Client: How does an antibody grip a site that mixes exposed acids with greasy side chains, mostly on loops? The target is a bacterial cupin domain-containing protein.

Target sequence: METKFYPQREMIFTKHPVFDNVKAAMFITSKEANMACVCLIEIAPGSETPIHKHEEQADSVFVVQGHGETYVNGSWQPIEPGDYLYIPVQGEHGTRNTGTEPLRLFVHHSPPLV

Starting antibody Fv: VH: QVQLQESGPGLVKPSETLSLTCTVSGFRLKSSGLHWVRQAPGKGLEWLGVIFYTGKTKYNTPFTSRLTISVDTSKNQFSLKLSSVTAADTAVYYCAYMADFVLKHWGQGTLVTVSS VL: EIVLTQSPDFQSVTPKEKVTITCRASQSVEQMLHWYQQKPDQSPKLLIKHATQLHSGIPSRFSGSGSGTDFTLTINSLEAEDAATYYCQQRGNSRITFGQGTKLEIK

Predicted starting complex, target first:
């Protein structure tokens, strides 16, 4: 597999396959790699990814832009650009956009979710 | 580990309301959507709807006027109500839990017969 | 609504044969296509998730391929216990639909 390069201006966000009012730009899936899948997700103002967990994946999540809250360790915590979360396998998590701008997250699942 | 068990009456009269409960174990908090799927005898699988941890629901279009899905968090129970039933609503009813973006865990199903 | 059309509806099969079942989506579902096995009087059992990923505990004779609109479930060397009905399922646009099913019976 060659190095994949995604210039920002060429990124295409499409409707998230699971969560309403969430868009995703998929970079790497299990089609290309067996170690991780990687994407950006973007949550509209007033919207959220519901609390969920992954039975097989750990999540690495970095807040790129926007403001909101994340459900970690049983409570909601505020988040802002530059914040990082590591969510272990079986860790319950969710993210809600409490701001007026899109909340953008860089998301890495290992092993691949999709 | 997530386990699901459907329960409810096996026989419902036409025009009445079908009411089922799905009891979930291995669930610490609402974490994902709980789905209902049915299968008429000798037929394929038909998705009915979902309820999310917020209490928000989404129903399959043919059922929007007759279907109610709800949750009782104090009992860890999810409910299905389908009003004005006919013989066409005779089916095995499943609850299913979504994990990793796929319906991974299914209950064993319960048969509901609509008959007078 | 995304319609999933499976082919064939029914197939009579012999043990050790290679069996192929297809699923076509009316519009692209990318990789969000899953395969289930259902034996009589049992609930559906997940076989393949996200088009190509073998679910834990499923025998390696099962495989999935495809993306977009055209998908295939393959059983490389059929065993007698594989007689069942097989369903594809998608969740594009937040709404779940299933294929009509493919029934495999042993000759």
């Amino acid at each position: 597999m060659e190095t994949k390069f995604y210039p920002q201006r060429e990124m295409i966000f499409t409707k998230h396959p699971v969560f309403d009012n969430v868009k995703a730009a998929m970079f790497i899936t299990s089609k290309e790699a067996n170690m991780a899948c990687v994407c950006l997700i973007e949550i509209a103002p007033g919207s959220e990814t519901p609390i969920h967990k992954h039975e097989e994946q750990a999540d690495s999540v970095f807040v790129v832009q926007g403001h909101g809250e994340t459900y970690v360790n049983g409570s909601w915590q505020p988040i802002e650009p530059g914040d990082y979360l590591y969510i272990p396998v079986q860790g319950e998590h969710g993210t809600r956009n409490t701001g007026t701008e899109p909340l953008r997250l860089f998301v890495h699942h290992s092993p691949p979710l999709v | 580990q997530v386990q699901l068990q459907e329960s409810g009456p096996g026989l419902v009269k036409p025009s009445e309301t079908l009411s089922l409960t799905c009891t979930v174990s291995g669930f610490r908090l609402k974490s994902s959507g709980l789905h209902w799927v049915r299968q008429a005898p000798g037929k394929g699988l038909e998705w009915l709807g979902v309820i999310f941890y917020t209490g928000k629901t989404k129903y399959n279009t043919p059922f929007t006027s007759r279907l109610t899905i709800s949750v009782d968090t104090s009992k860890n129970q999810f409910s299905l109500k389908l009003s004005s039933v006919t013989a066409a609503d005779t089916a095995v009813y499943y609850c299913a839990y979504m994990a990793d973006f796929v319906l991974k865990h299914w209950g064993q199903g319960t048969l509901v017969t609509v008959s007078s | 609504e995304i319609v999933l059309t499976q082919s064939p509806d029914f197939q009579s099969v012999t043990p050790k044969e290679k069996v192929t079942i297809t699923c076509r989506a009316s519009q692209s579902v990318e990789q969000m296509l899953h395969w289930y096995q259902q034996k009589p009087d049992q609930s559906p059992k997940l076989l393949i998730k996200h088009a190509t990923q073998l679910h834990s505990g499923i025998p390696s004779r099962f495989s999935g391929s495809g993306s977009g609109t055209d998908f295939t479930l393959t059983i490389n060397s059929l065993e007698a216990e594989d007689a069942a009905t097989y369903y594809c399922q998608q969740r594009g646009n937040s709404r779940i639909t299933f294929g009509q099913g493919t029934k495999l019976e042993i000759k």

Consultant: It has to cover nonpolar surface while compensating polar groups for the water they lose. Every structure and binding effect here is computed, not measured. Numbering is sequential along each chain. HC and LC mark the antibody's heavy and light chains, and unmarked residues belong to the target. Each design is compared with the template, the best design so far.

Client: HC His105 hydrogen-bonds to and rests against Glu55. Where does HC p.His105Tyr stand relative to the template?

Consultant: Behind it in predicted binding. No reliable pose emerges, so the new contacts are unknown. The larger ring may not fit the geometry that histidine has with this acid.

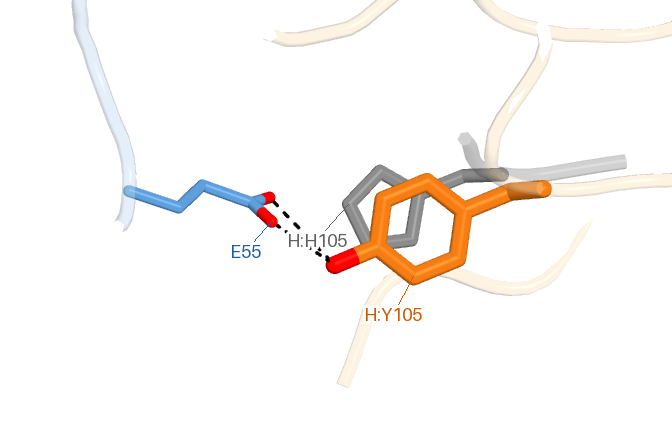
HC p.His105Tyr beside target Glu55, with the old side chain gray, the new one orange and the target blue. Only one of the repeated predictions is pictured each time, with dashes for its possible hydrogen bonds; the text counts only contacts that most of the models share.

Client: HC Leu29 has no stable target contact, while HC Lys104 forms salt bridges with Glu55 and Glu56. Is binding increased, decreased or unchanged by HC p.Leu29Gln + HC p.Lys104Arg?

Consultant: Predicted to be decreased, with an uncertain pose. Arginine keeps the charge, so its shape may matter, or losing leucine may unsettle CDR-H1.

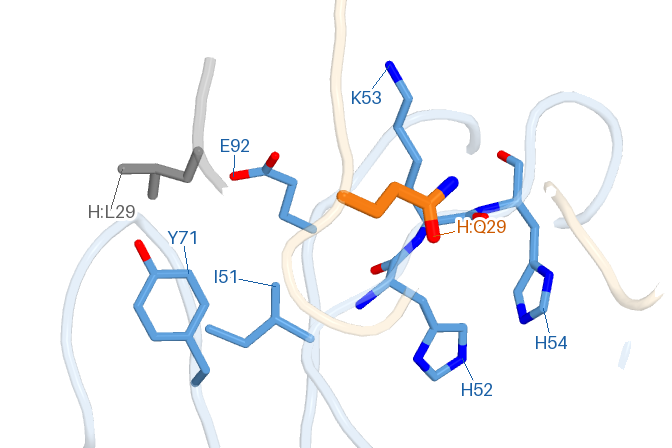
HC p.Leu29Gln, overlaid on the template's pose, with target Ile51, His52, Tyr71 and Glu92.

Client: HC Tyr53 lies against Pro50 and Ile51, and HC Lys58 pairs with Asp20. What does HC p.Tyr53Pro + HC p.Lys58Leu do?

Consultant: It weakens predicted binding and leaves the pose unresolved. Lost aromatic packing, a lost salt bridge or proline's backbone constraint could each contribute.

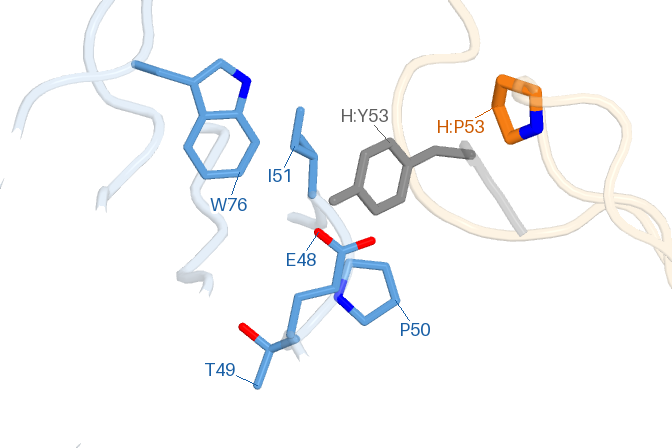
HC p.Tyr53Pro with target Glu48, Pro50 and Ile51.

Client: HC Tyr97 makes no consistent target contact. Where does HC p.Tyr97Asp rank?

Consultant: Below the template in the predictions, without a dependable pose. Direct contacts don't explain this; the ring may support CDR-H3.

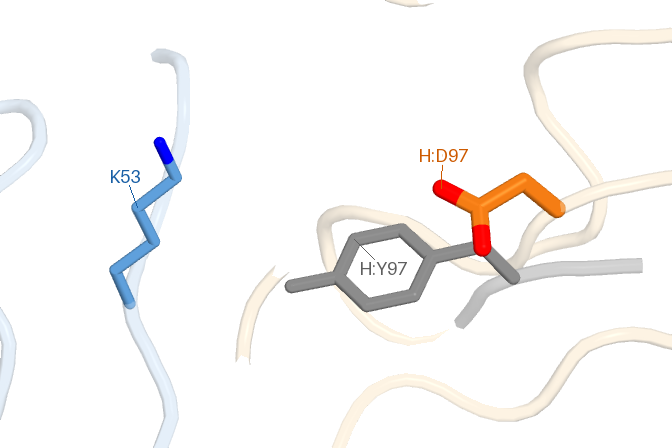
HC p.Tyr97Asp with target Lys53.

Client: HC Thr54 only grazes Glu48. How would you classify HC p.Thr54Lys?

Consultant: Computed binding is increased, and this becomes the template. Lysine forms a salt bridge with Glu48, probably because it brings both reach and positive charge.

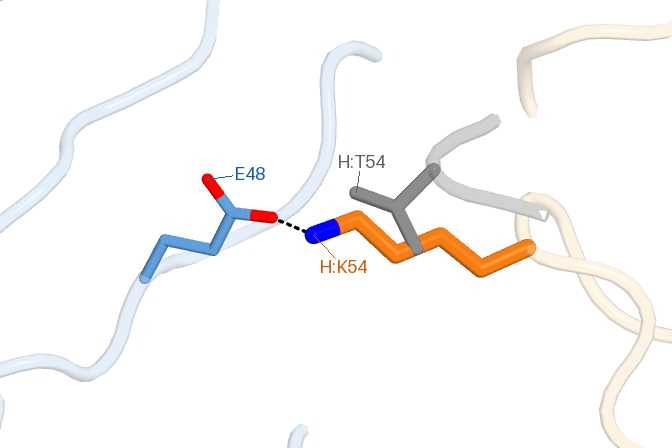
HC p.Thr54Lys with target Glu48.

Client: LC Thr52 just brushes Ser30. What does LC p.Thr52Ser do to binding?

Consultant: Nothing notable; predicted binding holds steady, and the template stays. Serine makes no lasting contact, but there was apparently little to lose.

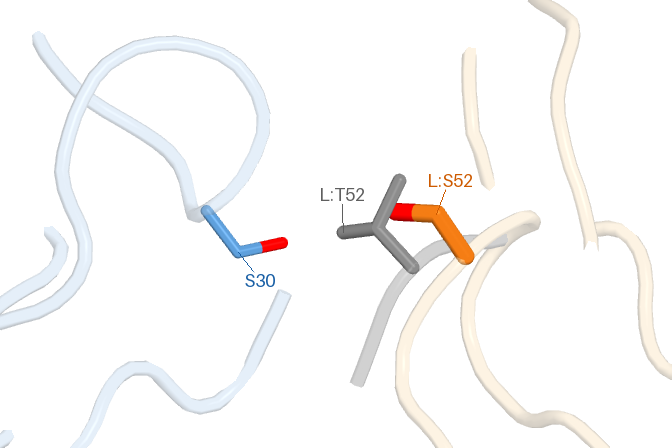
LC p.Thr52Ser with target Ser30.

Client: HC Arg28 forms a salt bridge with Glu92, and HC Gly33 has no regular partner. Where does HC p.Arg28Tyr + HC p.Gly33Trp stand?

Consultant: Ahead in predicted binding, so both changes carry forward. HC Tyr28 only skims Lys53, while HC Trp33 covers Val18, Phe19 and Pro50 and hydrogen-bonds to the Ile51 backbone. Burying that greasy patch plausibly outweighs the lost salt bridge, though neither change appears alone.

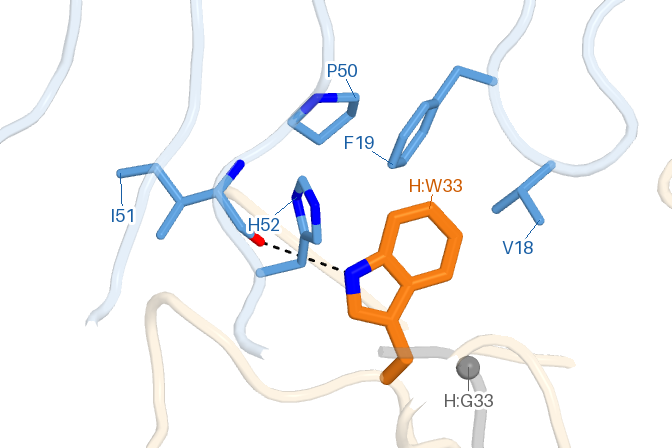
HC p.Gly33Trp with target Val18, Phe19, Pro50 and Ile51.

Client: HC Ala99 touches Glu55. HC Asp100 presses against His54 and Glu55 and hydrogen-bonds to the latter's backbone, despite the nearby negative charges of Glu55 and Glu56. How would you classify HC p.Ala99Lys + HC p.Asp100Asn?

Consultant: Predicted binding is sharply decreased, and no trustworthy pose remains. The charges look better matched, but lysine may crowd a tight spot, or asparagine may disturb the backbone hydrogen bond.

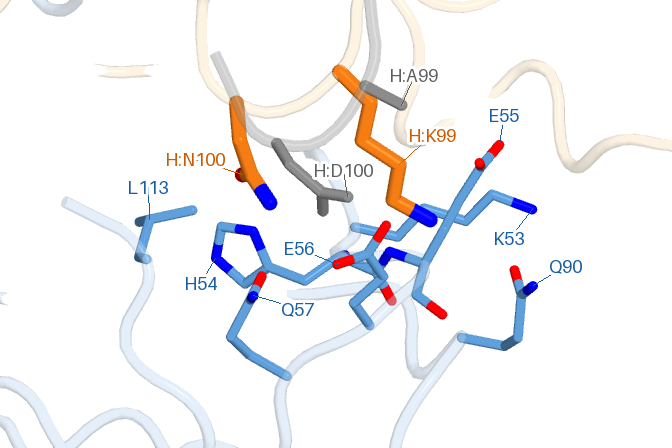
HC p.Ala99Lys + HC p.Asp100Asn, overlaid on the template's pose, with target His54, Glu55 and Glu56.

Client: HC Lys30 scarcely reaches Glu92. What does HC p.Lys30Asn do?

Consultant: Expected binding stays about the same, and the template keeps lysine. Asparagine finds no stable partner, suggesting that the marginal contact contributes little in this template.

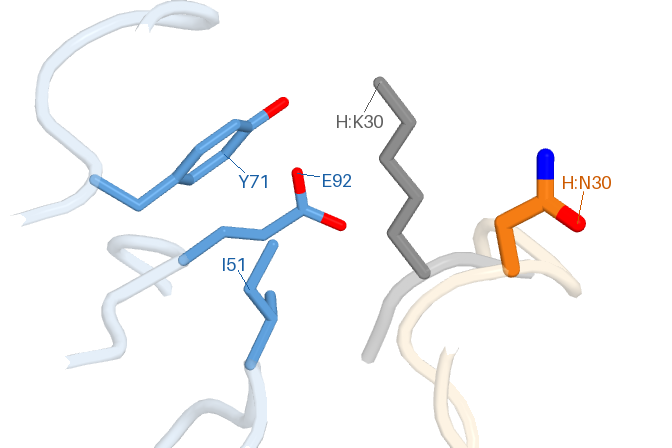
HC p.Lys30Asn with target Ile51, Tyr71 and Glu92.

Client: HC Phe101 nestles among His16, Val18, Phe19, His54 and Leu113, and LC Gln31 hydrogen-bonds to Thr29. How does HC p.Phe101Leu + LC p.Gln31Glu compare with the template?

Consultant: It falls behind in predicted binding. Leucine retains only Val18 and Leu113, and LC Glu31 loses the hydrogen bond and merely grazes Lys31, although LC Met32 picks up Val114. Leucine probably underfills a pocket suited to an aromatic ring, but either change could be responsible.

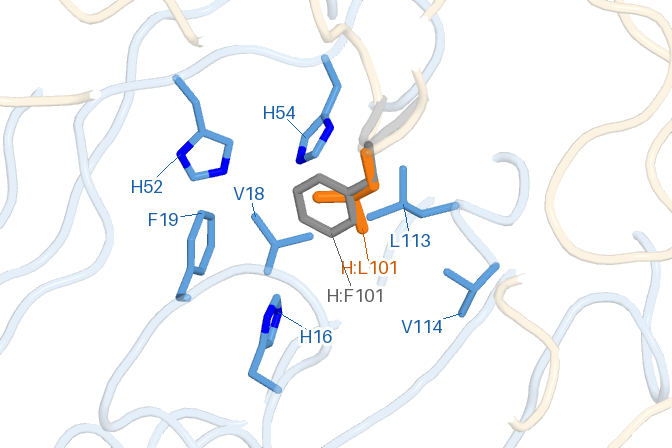
HC p.Phe101Leu with target His16, Val18, Phe19, His54 and Leu113.

Client: HC Lys56 has a glancing contact with Glu48, while HC Lys104 bridges Glu55 and Glu56. Does HC p.Lys56Ala + HC p.Lys104His raise binding, lower it or leave it unchanged?

Consultant: It greatly lowers computed binding, and the pose is uncertain. Histidine, shorter and mostly neutral, probably cannot sustain those salt bridges. Both designs replacing HC Lys104 fare worse, though each carries another change.

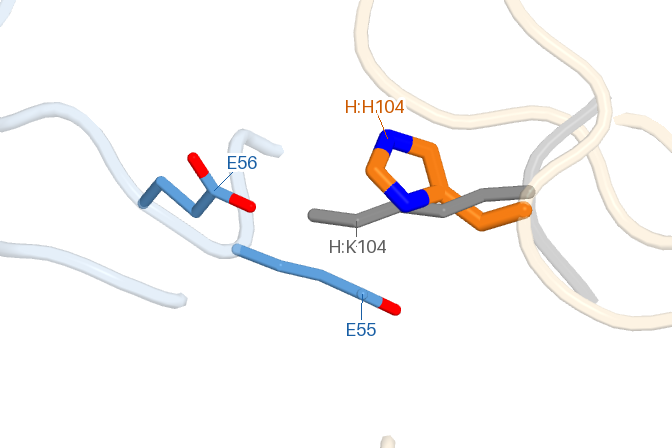
HC p.Lys104His, overlaid on the template's pose, with target Glu55 and Glu56.

Client: LC Thr52 still brushes Ser30, and LC Ser94 hydrogen-bonds to Asp20. What does LC p.Thr52Tyr + LC p.Ser94Gln do?

Consultant: It strengthens predicted binding, and both changes enter the template. Tyrosine lies against Lys31, and glutamine hydrogen-bonds to the Val18 backbone. Elsewhere, HC Tyr28 meets Glu92, LC Gln31 settles against Thr29 and LC Gln53 bonds to the Pro112 backbone, while HC Trp33 loses Pro50. The longer side chains may span gaps that the short ones leave open.

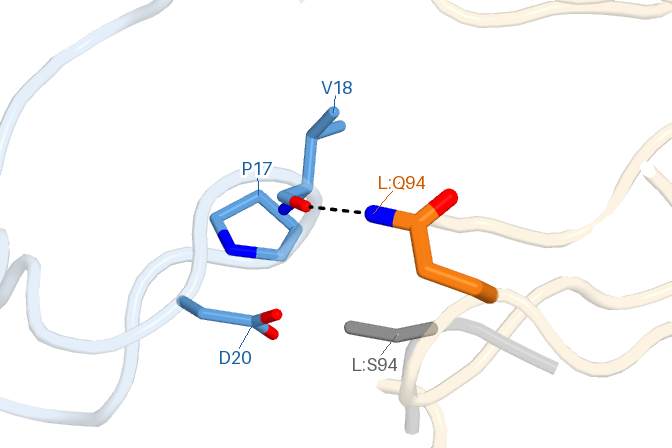
LC p.Ser94Gln with target Pro17, Val18 and Asp20.

Client: LC Gln31 now both leans on Thr29 and hydrogen-bonds to it. Where does LC p.Gln31Ile stand?

Consultant: Ahead in modelled binding, making it the template. Isoleucine fits against Thr29, Lys31 and Val114. LC Ser67 also meets Lys31, while HC Ser31 and LC Arg91 gain hydrogen bonds to the backbones of Ile51 and Pro17, respectively. Nonpolar packing seems worth more here than glutamine's hydrogen bond, for which water competes.

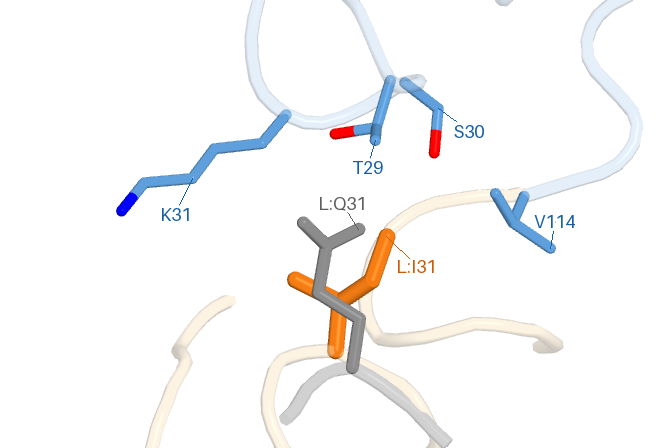
LC p.Gln31Ile with target Thr29, Lys31 and Val114.

Client: HC Phe52 hardly contacts Asp20, and HC Lys54 pairs with Glu48. How would you classify HC p.Phe52Tyr + HC p.Lys54Arg?

Consultant: Predicted binding is increased, and both are kept. Tyrosine hydrogen-bonds to Asp20, as LC Gln94 now does, and arginine preserves the Glu48 salt bridge. The added hydroxyl may help satisfy the acid, though its share cannot be separated from arginine's.

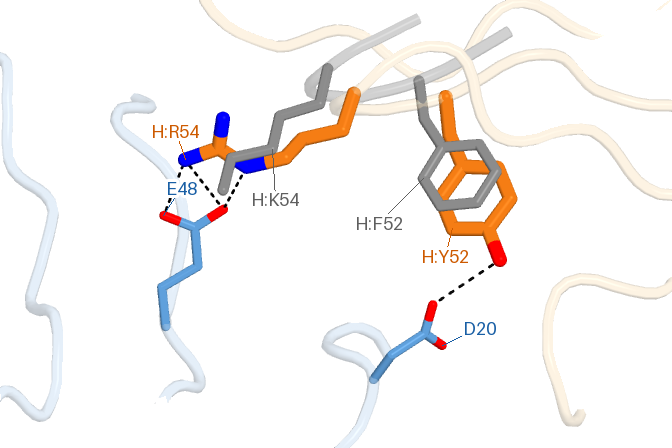
HC p.Phe52Tyr + HC p.Lys54Arg with target Asp20 and Glu48.

Client: HC Trp33 covers Val18 and Phe19. LC Gln53 sits against Ser30 and hydrogen-bonds to it and to the Pro112 backbone. What does HC p.Trp33Thr + LC p.Gln53Asn do?

Consultant: It weakens predicted binding severely, so the template stays. Threonine has no persistent contact, and asparagine keeps only the Ser30 hydrogen bond. HC Tyr28 loses Ile51 and His52, HC Lys30 loses a salt bridge with Glu92, and HC Arg54 nears the like-charged Arg96. New packing by HC Ser31 and HC Asp100 apparently cannot make up for the shortened side chains.

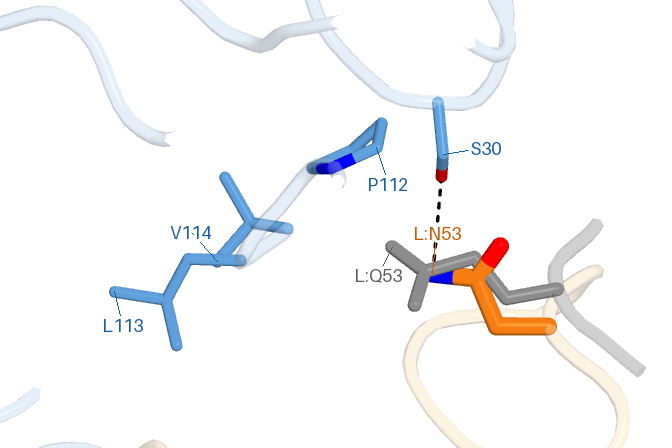
LC p.Gln53Asn with target Ser30 and Pro112.

Client: Which design is best overall?

Consultant: The one combining HC p.Arg28Tyr + HC p.Gly33Trp + HC p.Phe52Tyr + HC p.Thr54Arg + LC p.Gln31Ile + LC p.Thr52Tyr + LC p.Ser94Gln. It is predicted to bind far better than the start, with a confidently modelled interface.

Its sequence: VH: QVQLQESGPGLVKPSETLSLTCTVSGFYLKSSWLHWVRQAPGKGLEWLGVIYYRGKTKYNTPFTSRLTISVDTSKNQFSLKLSSVTAADTAVYYCAYMADFVLKHWGQGTLVTVSS VL: EIVLTQSPDFQSVTPKEKVTITCRASQSVEIMLHWYQQKPDQSPKLLIKHAYQLHSGIPSRFSGSGSGTDFTLTINSLEAEDAATYYCQQRGNQRITFGQGTKLEIK

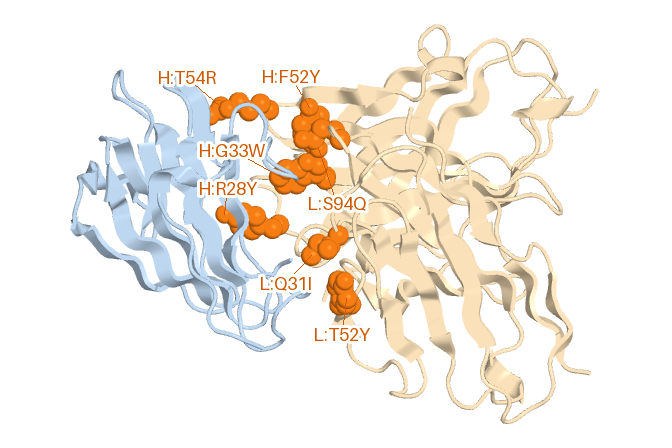
The whole final complex, with the target pale blue, the antibody pale orange and side chains that differ from the start as orange spheres.

Client: What does this target want from a binder?

Consultant: The predictions favor large aromatics at HC 33 and HC 101 over Val18 and Phe19, with isoleucine at LC 31 and tyrosine at LC 52 packing around Lys31. They also favor partners for the acids: a long positive side chain at HC 54 for Glu48, HC Lys104 for Glu55 and Glu56, HC His105 for Glu55, and hydrogen-bond donors at HC 52 and LC 94 for Asp20. The evidence is cleanest for HC 54, HC 105 and LC 31, each changed alone.

They argue against shrinking the central aromatics, putting aspartate in place of HC Tyr97, or stripping HC Tyr53 and HC Lys58 together. They also caution against redesigning HC Ala99 and HC Asp100 on charge alone, since close fit and backbone hydrogen bonding appear to matter more there.